Reading an antibody interface on mycothiol acetyltransferase

The second residue of this target is an arginine, sitting in a loop at the very start of the chain, and it is a good place to begin. The target is mycothiol acetyltransferase from Actinomycetes, and around that arginine the site holds several more, interrupted by a few aspartates. So the surface is largely positive, with small negative patches. Our binder is an antibody Fv, a heavy-chain and a light-chain variable domain, each numbered straight through from its first residue.

Target sequence: MRAGIVVESSPVLDLGEVTALYRAVGWTAYADDVATLEAALAGSSRVVAARRDGRLVGLARVISDGATICYLQDVLVHPDAQRAGVGRALVLSALEPYAAVRQKVLLTDDEPGQRAFYESLGYRETRDHDAGSLRAFVRFDS

Starting antibody: VH: EVQLQESGAELMKPGASVKISCKATGYDIEYSEMEWIKQRPGHSLEWIGEIDSLRGKTYYNEKVKGKVTFTADASSNTAYMQLSSLTSEDSAVYYCARGFDFFAYWGQGTTLTVSS VL: DIELTQSPATLSVTPGDSVSLSCRASQSVDQYLHWYQQKSHESPRLLIKYASTRESGIPSRFSGSGSGTDFTLSINSVETEDFGVYFCQQGDELPLTFGGGTKLDIK

Structure prediction before any mutation:
């Protein structure tokens, strides 16, 4: 059954298959530090997965207090399994229990298509939100 | 710089067996499925099957069941296809390719000629 | 098995012409239809994936359209490097299958 990609809202994940997915999408820093990756998955409020014929081909995870803020992290689709709607299905499944949480946040790279993708899901860049009155600040320690 | 390098052309007798190799560079073969495709002269492309070396699973087109065996060696980053009991119908170019639903990367092809 | 029927079998054109190549599936393959180019003595090259998404590095004169059973590859202003054979392939259902090809010849 080739065409069936199934999104799992309570996946049982093996670290070997997760590491393989992160490496396949080129996120090697995560894959090279398996202990940190394991801690990140365990510390996430929700992890959803996509599988094709049992093979892990997608992942998304959420960090949330369940009440006021929901941070969408690590939306991954295997490059060889990219088909219309897989990334969208992952995000919709990841966010499904957080419909009542008002503040939805993410960070993404400046790649063509990322803006259109997240805008189709109801996100706006902070400069476009509320007449440009919103600001975001980031810091990366390392 | 994903590249797939296949073994060289083969001239074989009917009834023999042959093993074609496909060495991947630029990625680890356990991170993607390897596909095998046949093209006889003047004909279209025919999907033979695939190997998922991470999970150790193989899938064969029913038309080639019993003819073809896929294996892989992670330490050499090489996939293999063995054809057995060769006949003239097995004369073709054989490609390895990387992909699930579509094939973005292709080997250069291995020409197999089976003649008496 | 899903049969893909390509038409025409051969299409002779002059550089600068615009052409459309047809692929029809025996049952719906949704959007899981892909297009390849194969030149003499070369491996196939992916052009279009998922009916309409151009692969990276493919010139914008190539475009794809359709869904379900009827699909079209369009080449706007054919160039001499475009001559060769074009295949469609469905990725919806095993076994994966290819069309018979359309040969694009210089007139």
């Amino acid at each position: 059954m080739r065409a069936g990609i199934v999104v799992e809202s309570s996946p049982v994940l093996d670290l070997g298959e997760v590491t393989a997915l992160y490496r396949a999408v080129g996120w090697t820093a995560y894959a090279d530090d398996v202990a940190t990756l394991e801690a990140a998955l365990a510390g996430s409020s929700r992890v959803v997965a996509a599988r094709r014929d049992g093979r892990l081909v997608g992942l998304a995870r959420v960090i949330s207090d369940g009440a006021t803020i929901c941070y969408l992290q690590d939306v991954l689709v295997h490059p060889d399994a990219q088909r219309a709607g897989v990334g969208r299905a992952l995000v919709l499944s990841a966010l499904e229990p957080y419909a009542a949480v008002r503040q939805k946040v993410l960070l993404t790279d400046d790649e063509p298509g990322q803006r259109a993708f997240y805008e189709s899901l109801g996100y706006r860049e902070t400069r476009d939100h509320d007449a440009g009155s919103l600001r975001a600040f980031v810091r990366f320690d390392s | 710089e994903v590249q797939l390098q296949e073994s060289g052309a083969e001239l074989m007798k009917p009834g023999a067996s042959v093993k074609i190799s496909c060495k991947a560079t630029g990625y680890d073969i356990e991170y993607s499925e390897m596909e095998w495709i046949k093209q006889r002269p003047g004909h279209s492309l025919e999907w033979i099957g695939e190997i998922d070396s991470l999970r150790g699973k193989t899938y064969y087109n029913e038309k080639v069941k019993g003819k073809v065996t896929f294996t892989a060696d992670a330490s050499s980053n090489t996939a293999y296809m063995q054809l057995s009991s060769l006949t003239s119908e097995d004369s073709a170019v054989y490609y390895c390719a990387r992909g699930f639903d579509f094939f973005a990367y292709w080997g250069q092809g291995t020409t197999l000629t089976v003649s008496s | 098995d899903i049969e893909l029927t390509q038409s025409p079998a051969t299409l002779s054109v002059t550089p600068g012409d615009s052409v459309s190549l047809s692929c029809r599936a025996s049952q719906s393959v949704d959007q899981y239809l892909h297009w390849y180019q194969q030149k003499s003595h070369e491996s196939p090259r992916l052009l279009i994936k998922y009916a309409s998404t151009r692969e990276s590095g493919i010139p914008s004169r190539f475009s794809g359209s359709g869904s379900g059973t009827d699909f079209t590859l369009s080449i706007n202003s054919v160039e001499t490097e475009d001559f060769g054979v074009y295949f469609c392939q469905q990725g919806d259902e095993l076994p994966l299958t290819f069309g018979g090809g359309t040969k694009l010849d210089i007139k």

Every structure and every binding effect here is computed, not measured: plausible, but a prediction only. We change the antibody step by step, and compare each design with the best one so far, the working design.

1. The first design carries the heavy-chain mutation Arg98Leu, in CDR-H3, and is predicted to impair binding strongly. In the working design, heavy-chain Arg98 forms a salt bridge with target Asp80 and packs against it. The model gives no reliable placement for the leucine variant, so we can't read its new contacts. A likely reason is charge: leucine cannot pair with an aspartate. Arg98 stays.

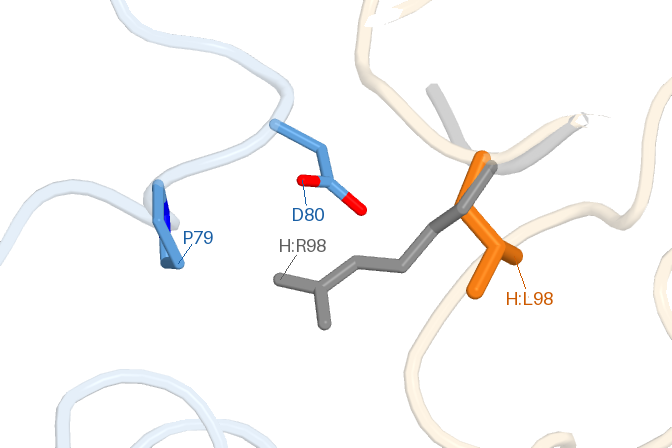
Heavy-chain Arg98Leu near target Pro79 and Asp80, with the old side chain gray, the new one orange and the target blue; the variant is laid onto the earlier design's pose. In every panel, a dashed line is a polar contact in that particular model; the text follows the consensus of the predictions, so the two can differ.

2. Next comes Leu94Phe in the light chain, in CDR-L3, a mutation predicted to improve binding. The leucine packs only on target Arg2. The phenylalanine packs on Met1, Arg2, Ala3, Arg52 and Asp53, and its backbone hydrogen-bonds with that of Met1. Nearby, heavy-chain Glu50 trades its salt bridge with Arg2 for one with Arg52, and heavy-chain Asp101 loses its bridge to Arg2. The larger aromatic ring probably helps by covering more surface. Phe94 joins the working design.

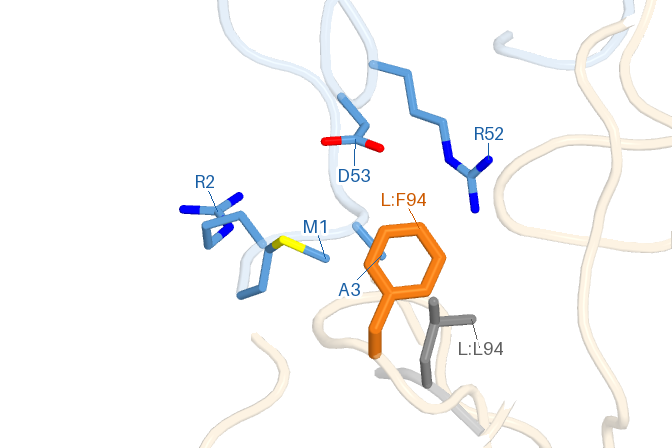
Light-chain Leu94Phe with target Met1, Arg2, Ala3, Arg52 and Asp53.

3. In CDR-H2 we now try heavy-chain Arg55Trp, which is predicted to be very harmful. The antibody's Arg55 uses its side chain to hydrogen-bond to the backbone of target Asp53, and it packs on target Gly54 and the target's own Arg55. No trustworthy pose comes back for the tryptophan. Perhaps this spot needs a charged, polar side chain, not a bulky, mostly nonpolar one. The working design keeps its arginine.

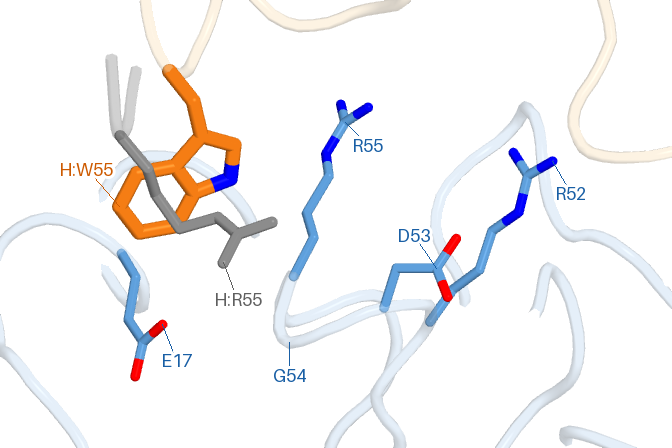
Heavy-chain Arg55Trp with target Glu17, Arg52, Asp53, Gly54 and Arg55.

4. The fourth design puts a proline in CDR-H3, heavy-chain Gly99Pro. Predicted binding is severely impaired. Gly99 itself does little, coming only lightly against target Asp80, and the variant's pose is too uncertain to interpret. One inference is that the loop has no room here for anything larger than glycine. We go on with Gly99.

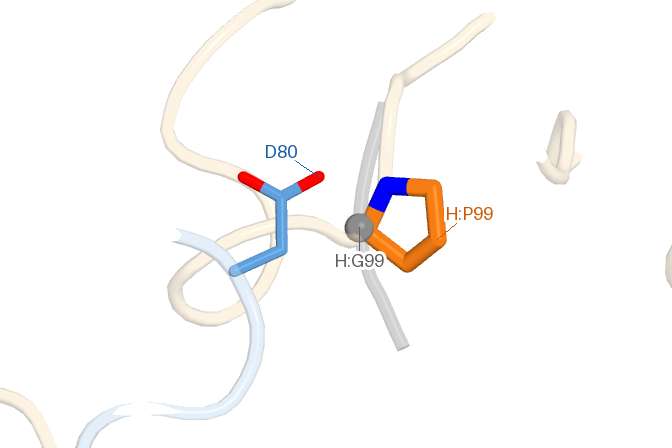
Heavy-chain Gly99Pro beside target Asp80, with the variant laid onto the earlier design's pose.

5. At the same position, heavy-chain Gly99Met is also predicted to impair binding by a wide margin. Methionine is flexible where proline is rigid, yet the outcome is similar and again there is no dependable pose. That fits the idea that size is the problem. The glycine remains.

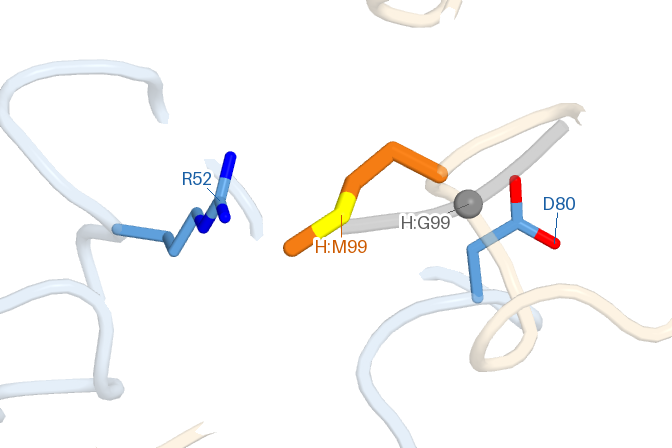
Heavy-chain Gly99Met near target Arg52 and Asp80, with the variant laid onto the earlier design's pose.

6. Moving to CDR-H1, heavy-chain Tyr31Asp is predicted to be helpful. The tyrosine packs on target Ala20, Arg23 and Ala24, while its backbone hydrogen-bonds to Arg55 and His78. The aspartate keeps both backbone bonds and the packing on Ala20 and Arg23, and adds a salt bridge with Arg23. Heavy-chain Asp28 now bridges to Arg23 too, although light-chain Phe94 gives up its contacts with Met1. Negative charge facing an arginine is the likely benefit. Asp31 is carried forward.

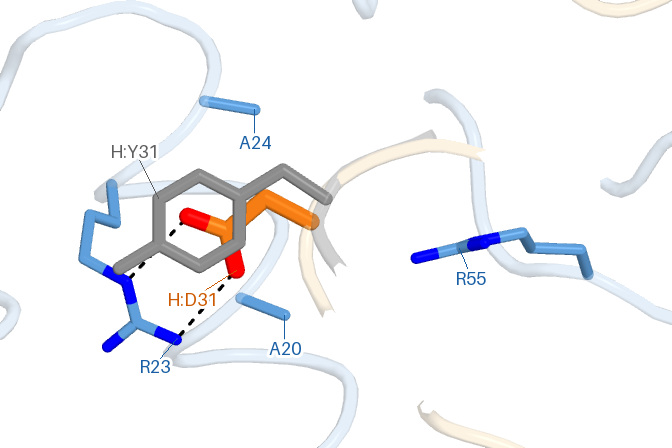
Heavy-chain Tyr31Asp with target Ala20, Arg23, Ala24 and Arg55.

7. Three heavy-chain mutations arrive together: Tyr59Val, Arg98Ser and Gly99Leu. The combination is predicted to be very harmful. Beforehand, Tyr59 only skims target Asp53, Arg98 holds its salt bridge with Asp80, and Gly99 lies lightly against Asp80. The new pose cannot be trusted. Losing the charge at 98 may well contribute, but this design cannot divide the blame among the three. None is kept.

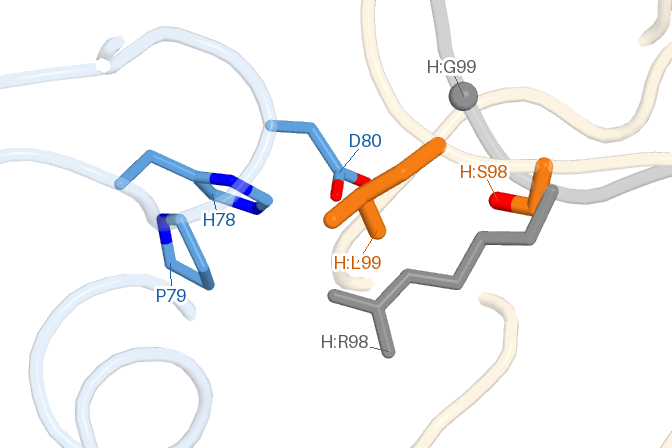
Heavy-chain Arg98Ser and Gly99Leu near target His78, Pro79 and Asp80, with the variant laid onto the earlier design's pose.

8. Back in CDR-L3, light-chain Phe94Tyr is predicted to improve binding. In the current working design, Phe94 packs on target Arg2. Tyr94 does the same and also hydrogen-bonds to Asp53. The hydroxyl group is the only chemical difference between the two side chains, so that added polar contact is the natural explanation. Tyr94 becomes part of the working design.

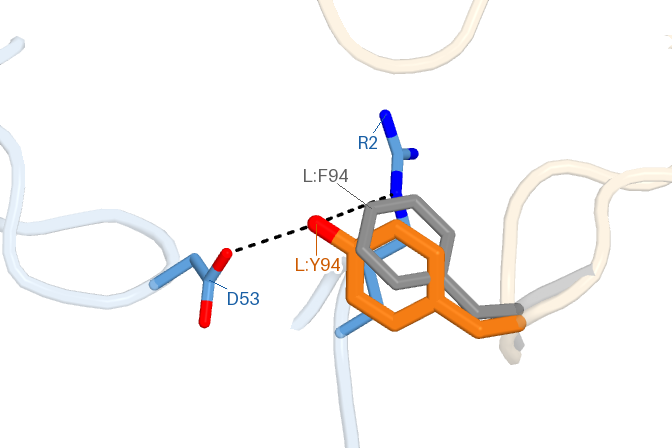
Light-chain Phe94Tyr with target Arg2 and Asp53.

9. Heavy-chain Glu33Tyr, in CDR-H1, is predicted to be harmless, with binding about unchanged. That is interesting, because Glu33 makes salt bridges with target Arg2 and Arg52, while the tyrosine makes only slight contact with Arg2, Arg52, Asp53 and Arg55. Heavy-chain Arg55 does gain a hydrogen bond to the backbone of target Gly54, which might offset the loss, but the contacts don't settle it. With no gain, the working design keeps Glu33.

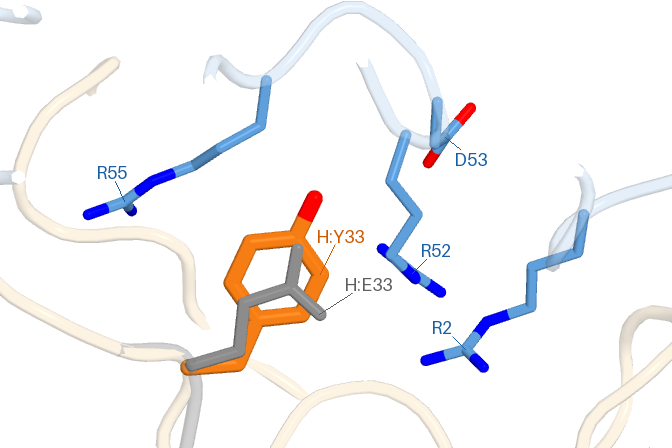
Heavy-chain Glu33Tyr with target Arg2, Arg52, Asp53 and Arg55.

10. The tenth design makes the light-chain mutation Gly91Tyr, in CDR-L3, and is predicted to bind far worse. Gly91 offers its backbone to target Arg2 in a hydrogen bond. Tyr91 loses that bond and packs on Ala3 instead. Other contacts appear, including one from light-chain Tyr50 to the backbone of Gln82, but they evidently don't compensate. The bulky side chain probably disturbs a close backbone approach. Gly91 stays.

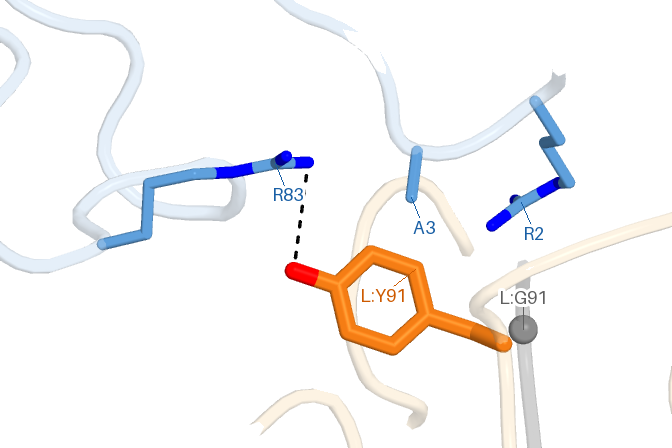
Light-chain Gly91Tyr with target Arg2, Ala3 and Arg83.

11. For heavy-chain Phe102Tyr, in CDR-H3, the prediction is essentially no change. Phe102 packs on target Asp80. Tyr102 still does, and its side chain hydrogen-bonds to the backbone of Pro79, Asp80 and Gln82. Meanwhile light-chain Tyr32 no longer packs on Arg83, and light-chain Asp92 loses a backbone bond with Ala3. Gains and losses may simply cancel. The phenylalanine is retained.

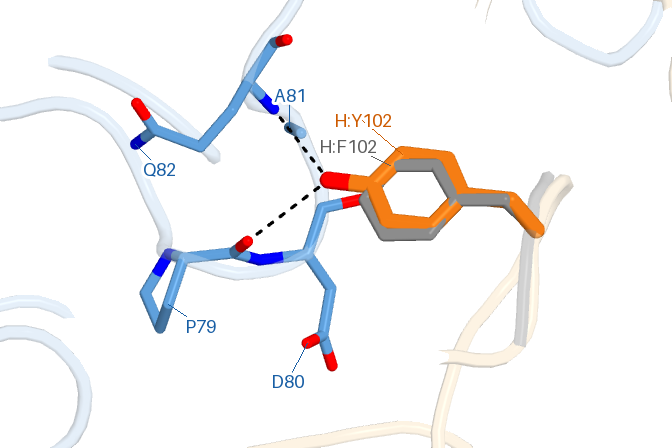
Heavy-chain Phe102Tyr with target Pro79, Asp80, Ala81 and Gln82.

12. Heavy-chain Gly99Asn returns us to that tight CDR-H3 glycine, and it too is predicted to be severely harmful. Asparagine is polar and fairly compact, but it gets no reliable pose beside target Asp80. Polarity does not rescue the position, so size remains the simplest inference. Gly99 is unchanged.

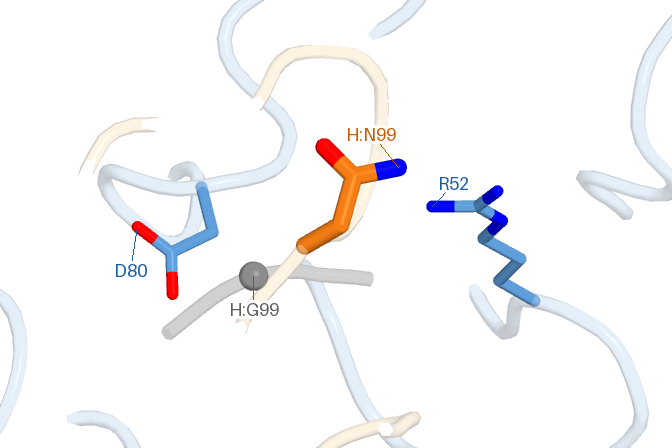
Heavy-chain Gly99Asn near target Arg52 and Asp80.

13. A subtle mutation follows in CDR-H2: heavy-chain Leu54Val, predicted to impair binding. The leucine packs on target Glu17, Ala20 and Arg55. The valine only grazes those residues and Gly16. Being one carbon shorter, it probably fills the space less well. Leu54 holds its place.

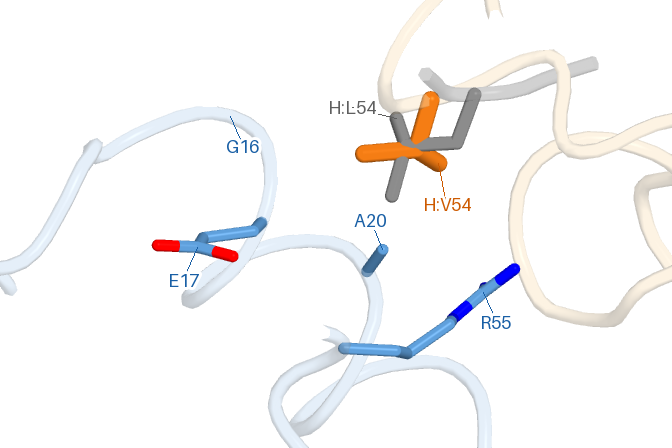
Heavy-chain Leu54Val with target Gly16, Glu17, Ala20 and Arg55.

14. This design combines heavy-chain Asp28Thr and Glu33Tyr with light-chain Asp92Val, and is predicted to improve binding. Thr28 replaces a salt bridge to target Arg23 with a hydrogen bond and still packs there. Tyr33 gives up bridges to Arg2 and Arg52 but hydrogen-bonds to Asp53. Val92 keeps its backbone bonds with Arg2 and Ala3 and newly packs on Met1 and Ala3. Glu33Tyr looked neutral alone, in a slightly different setting, so the gain may depend on the others or on the combination. All three enter the working design.

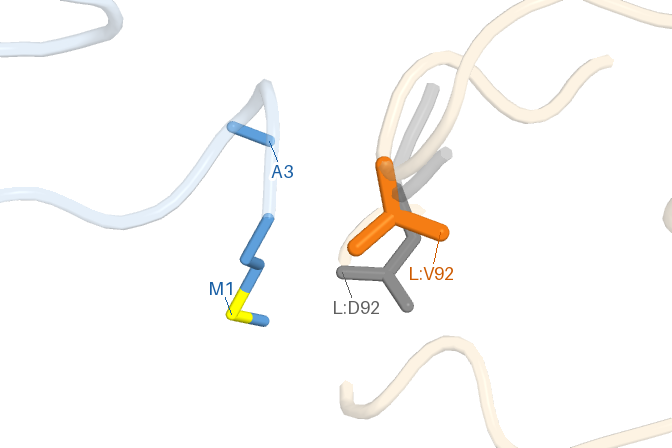
Light-chain Asp92Val with target Met1 and Ala3.

15. Heavy-chain Asp101Phe, in CDR-H3, is predicted to be very harmful. Asp101 forms a salt bridge with target Arg52, whereas Phe101 packs on Arg52 and Ala3. Heavy-chain Thr28 also loses its contacts with Arg23, and Tyr33 its hydrogen bond to Asp53. Packing against an arginine is probably a poor substitute for pairing with its charge. Asp101 remains.

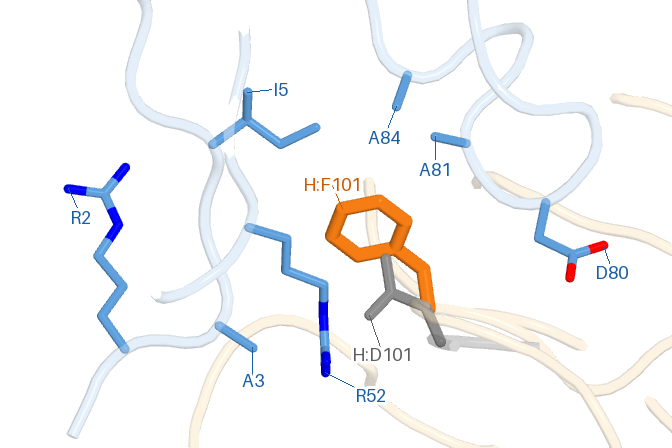
Heavy-chain Asp101Phe with target Arg2, Ala3, Ile5, Arg52, Asp80, Ala81 and Ala84.

16. In CDR-L1, light-chain Tyr32Glu is predicted to impair binding. Tyr32 packs on target Met1, Ala3 and Arg83 and hydrogen-bonds to Arg83. Glu32 forms salt bridges with Arg52 and Arg83, but no longer packs on Met1 or Ala3. Here the added charge seems not to repay the lost aromatic packing. The tyrosine stays.

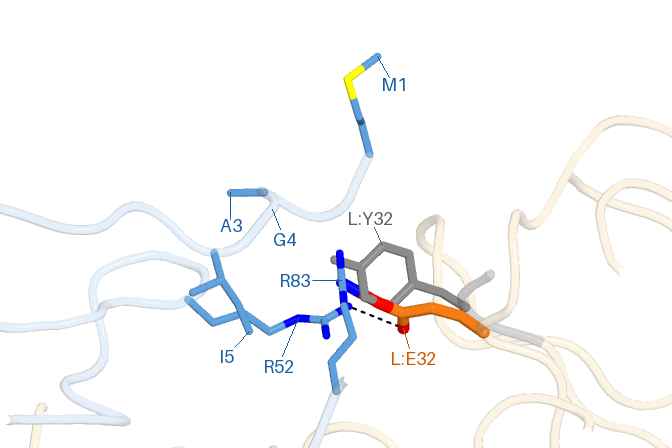
Light-chain Tyr32Glu with target Met1, Ala3, Gly4, Ile5, Arg52 and Arg83.

The best design overall is therefore the one that emerges from design 14. It carries heavy-chain Asp28Thr, Tyr31Asp and Glu33Tyr, and light-chain Asp92Val and Leu94Tyr. It is predicted to bind far better than the starting antibody.

Final antibody: VH: EVQLQESGAELMKPGASVKISCKATGYTIEDSYMEWIKQRPGHSLEWIGEIDSLRGKTYYNEKVKGKVTFTADASSNTAYMQLSSLTSEDSAVYYCARGFDFFAYWGQGTTLTVSS VL: DIELTQSPATLSVTPGDSVSLSCRASQSVDQYLHWYQQKSHESPRLLIKYASTRESGIPSRFSGSGSGTDFTLSINSVETEDFGVYFCQQGVEYPLTFGGGTKLDIK

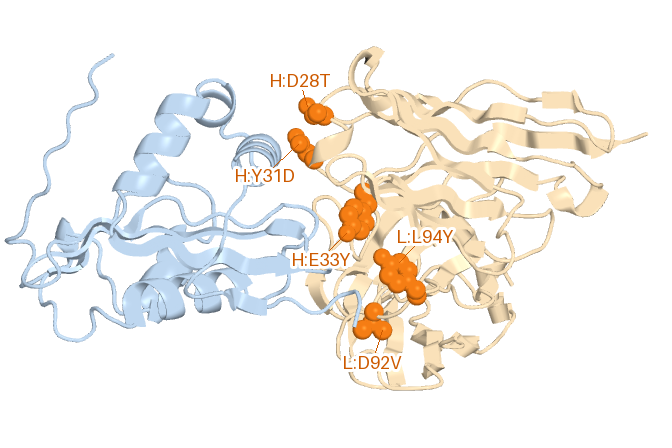
The whole final complex, with the target pale blue, the antibody pale orange, and the side chains that differ from the start shown as orange spheres.

So what does this target want from a binder? The predictions favor acids opposite its arginines, where they pair directly: aspartate at heavy-chain 31 for Arg23, and at heavy-chain 101 for Arg52. They favor arginine at heavy-chain 98, facing Asp80, and at heavy-chain 55, reaching the backbone around Asp53.

Charge is not the whole answer. At light-chain 94 the predictions favor an aromatic residue, best of all tyrosine, which packs on Arg2 and reaches Asp53. Light-chain 32 also does better as tyrosine than as glutamate, and heavy-chain 54 prefers leucine to the shorter valine.

Two glycines are best left alone: heavy-chain 99, where every replacement tried fares badly, and light-chain 91, where tyrosine does. Heavy-chain 33 and 102 look more tolerant. Threonine at heavy-chain 28 and valine at light-chain 92 belong to a favorable combination, but their separate effects remain unknown.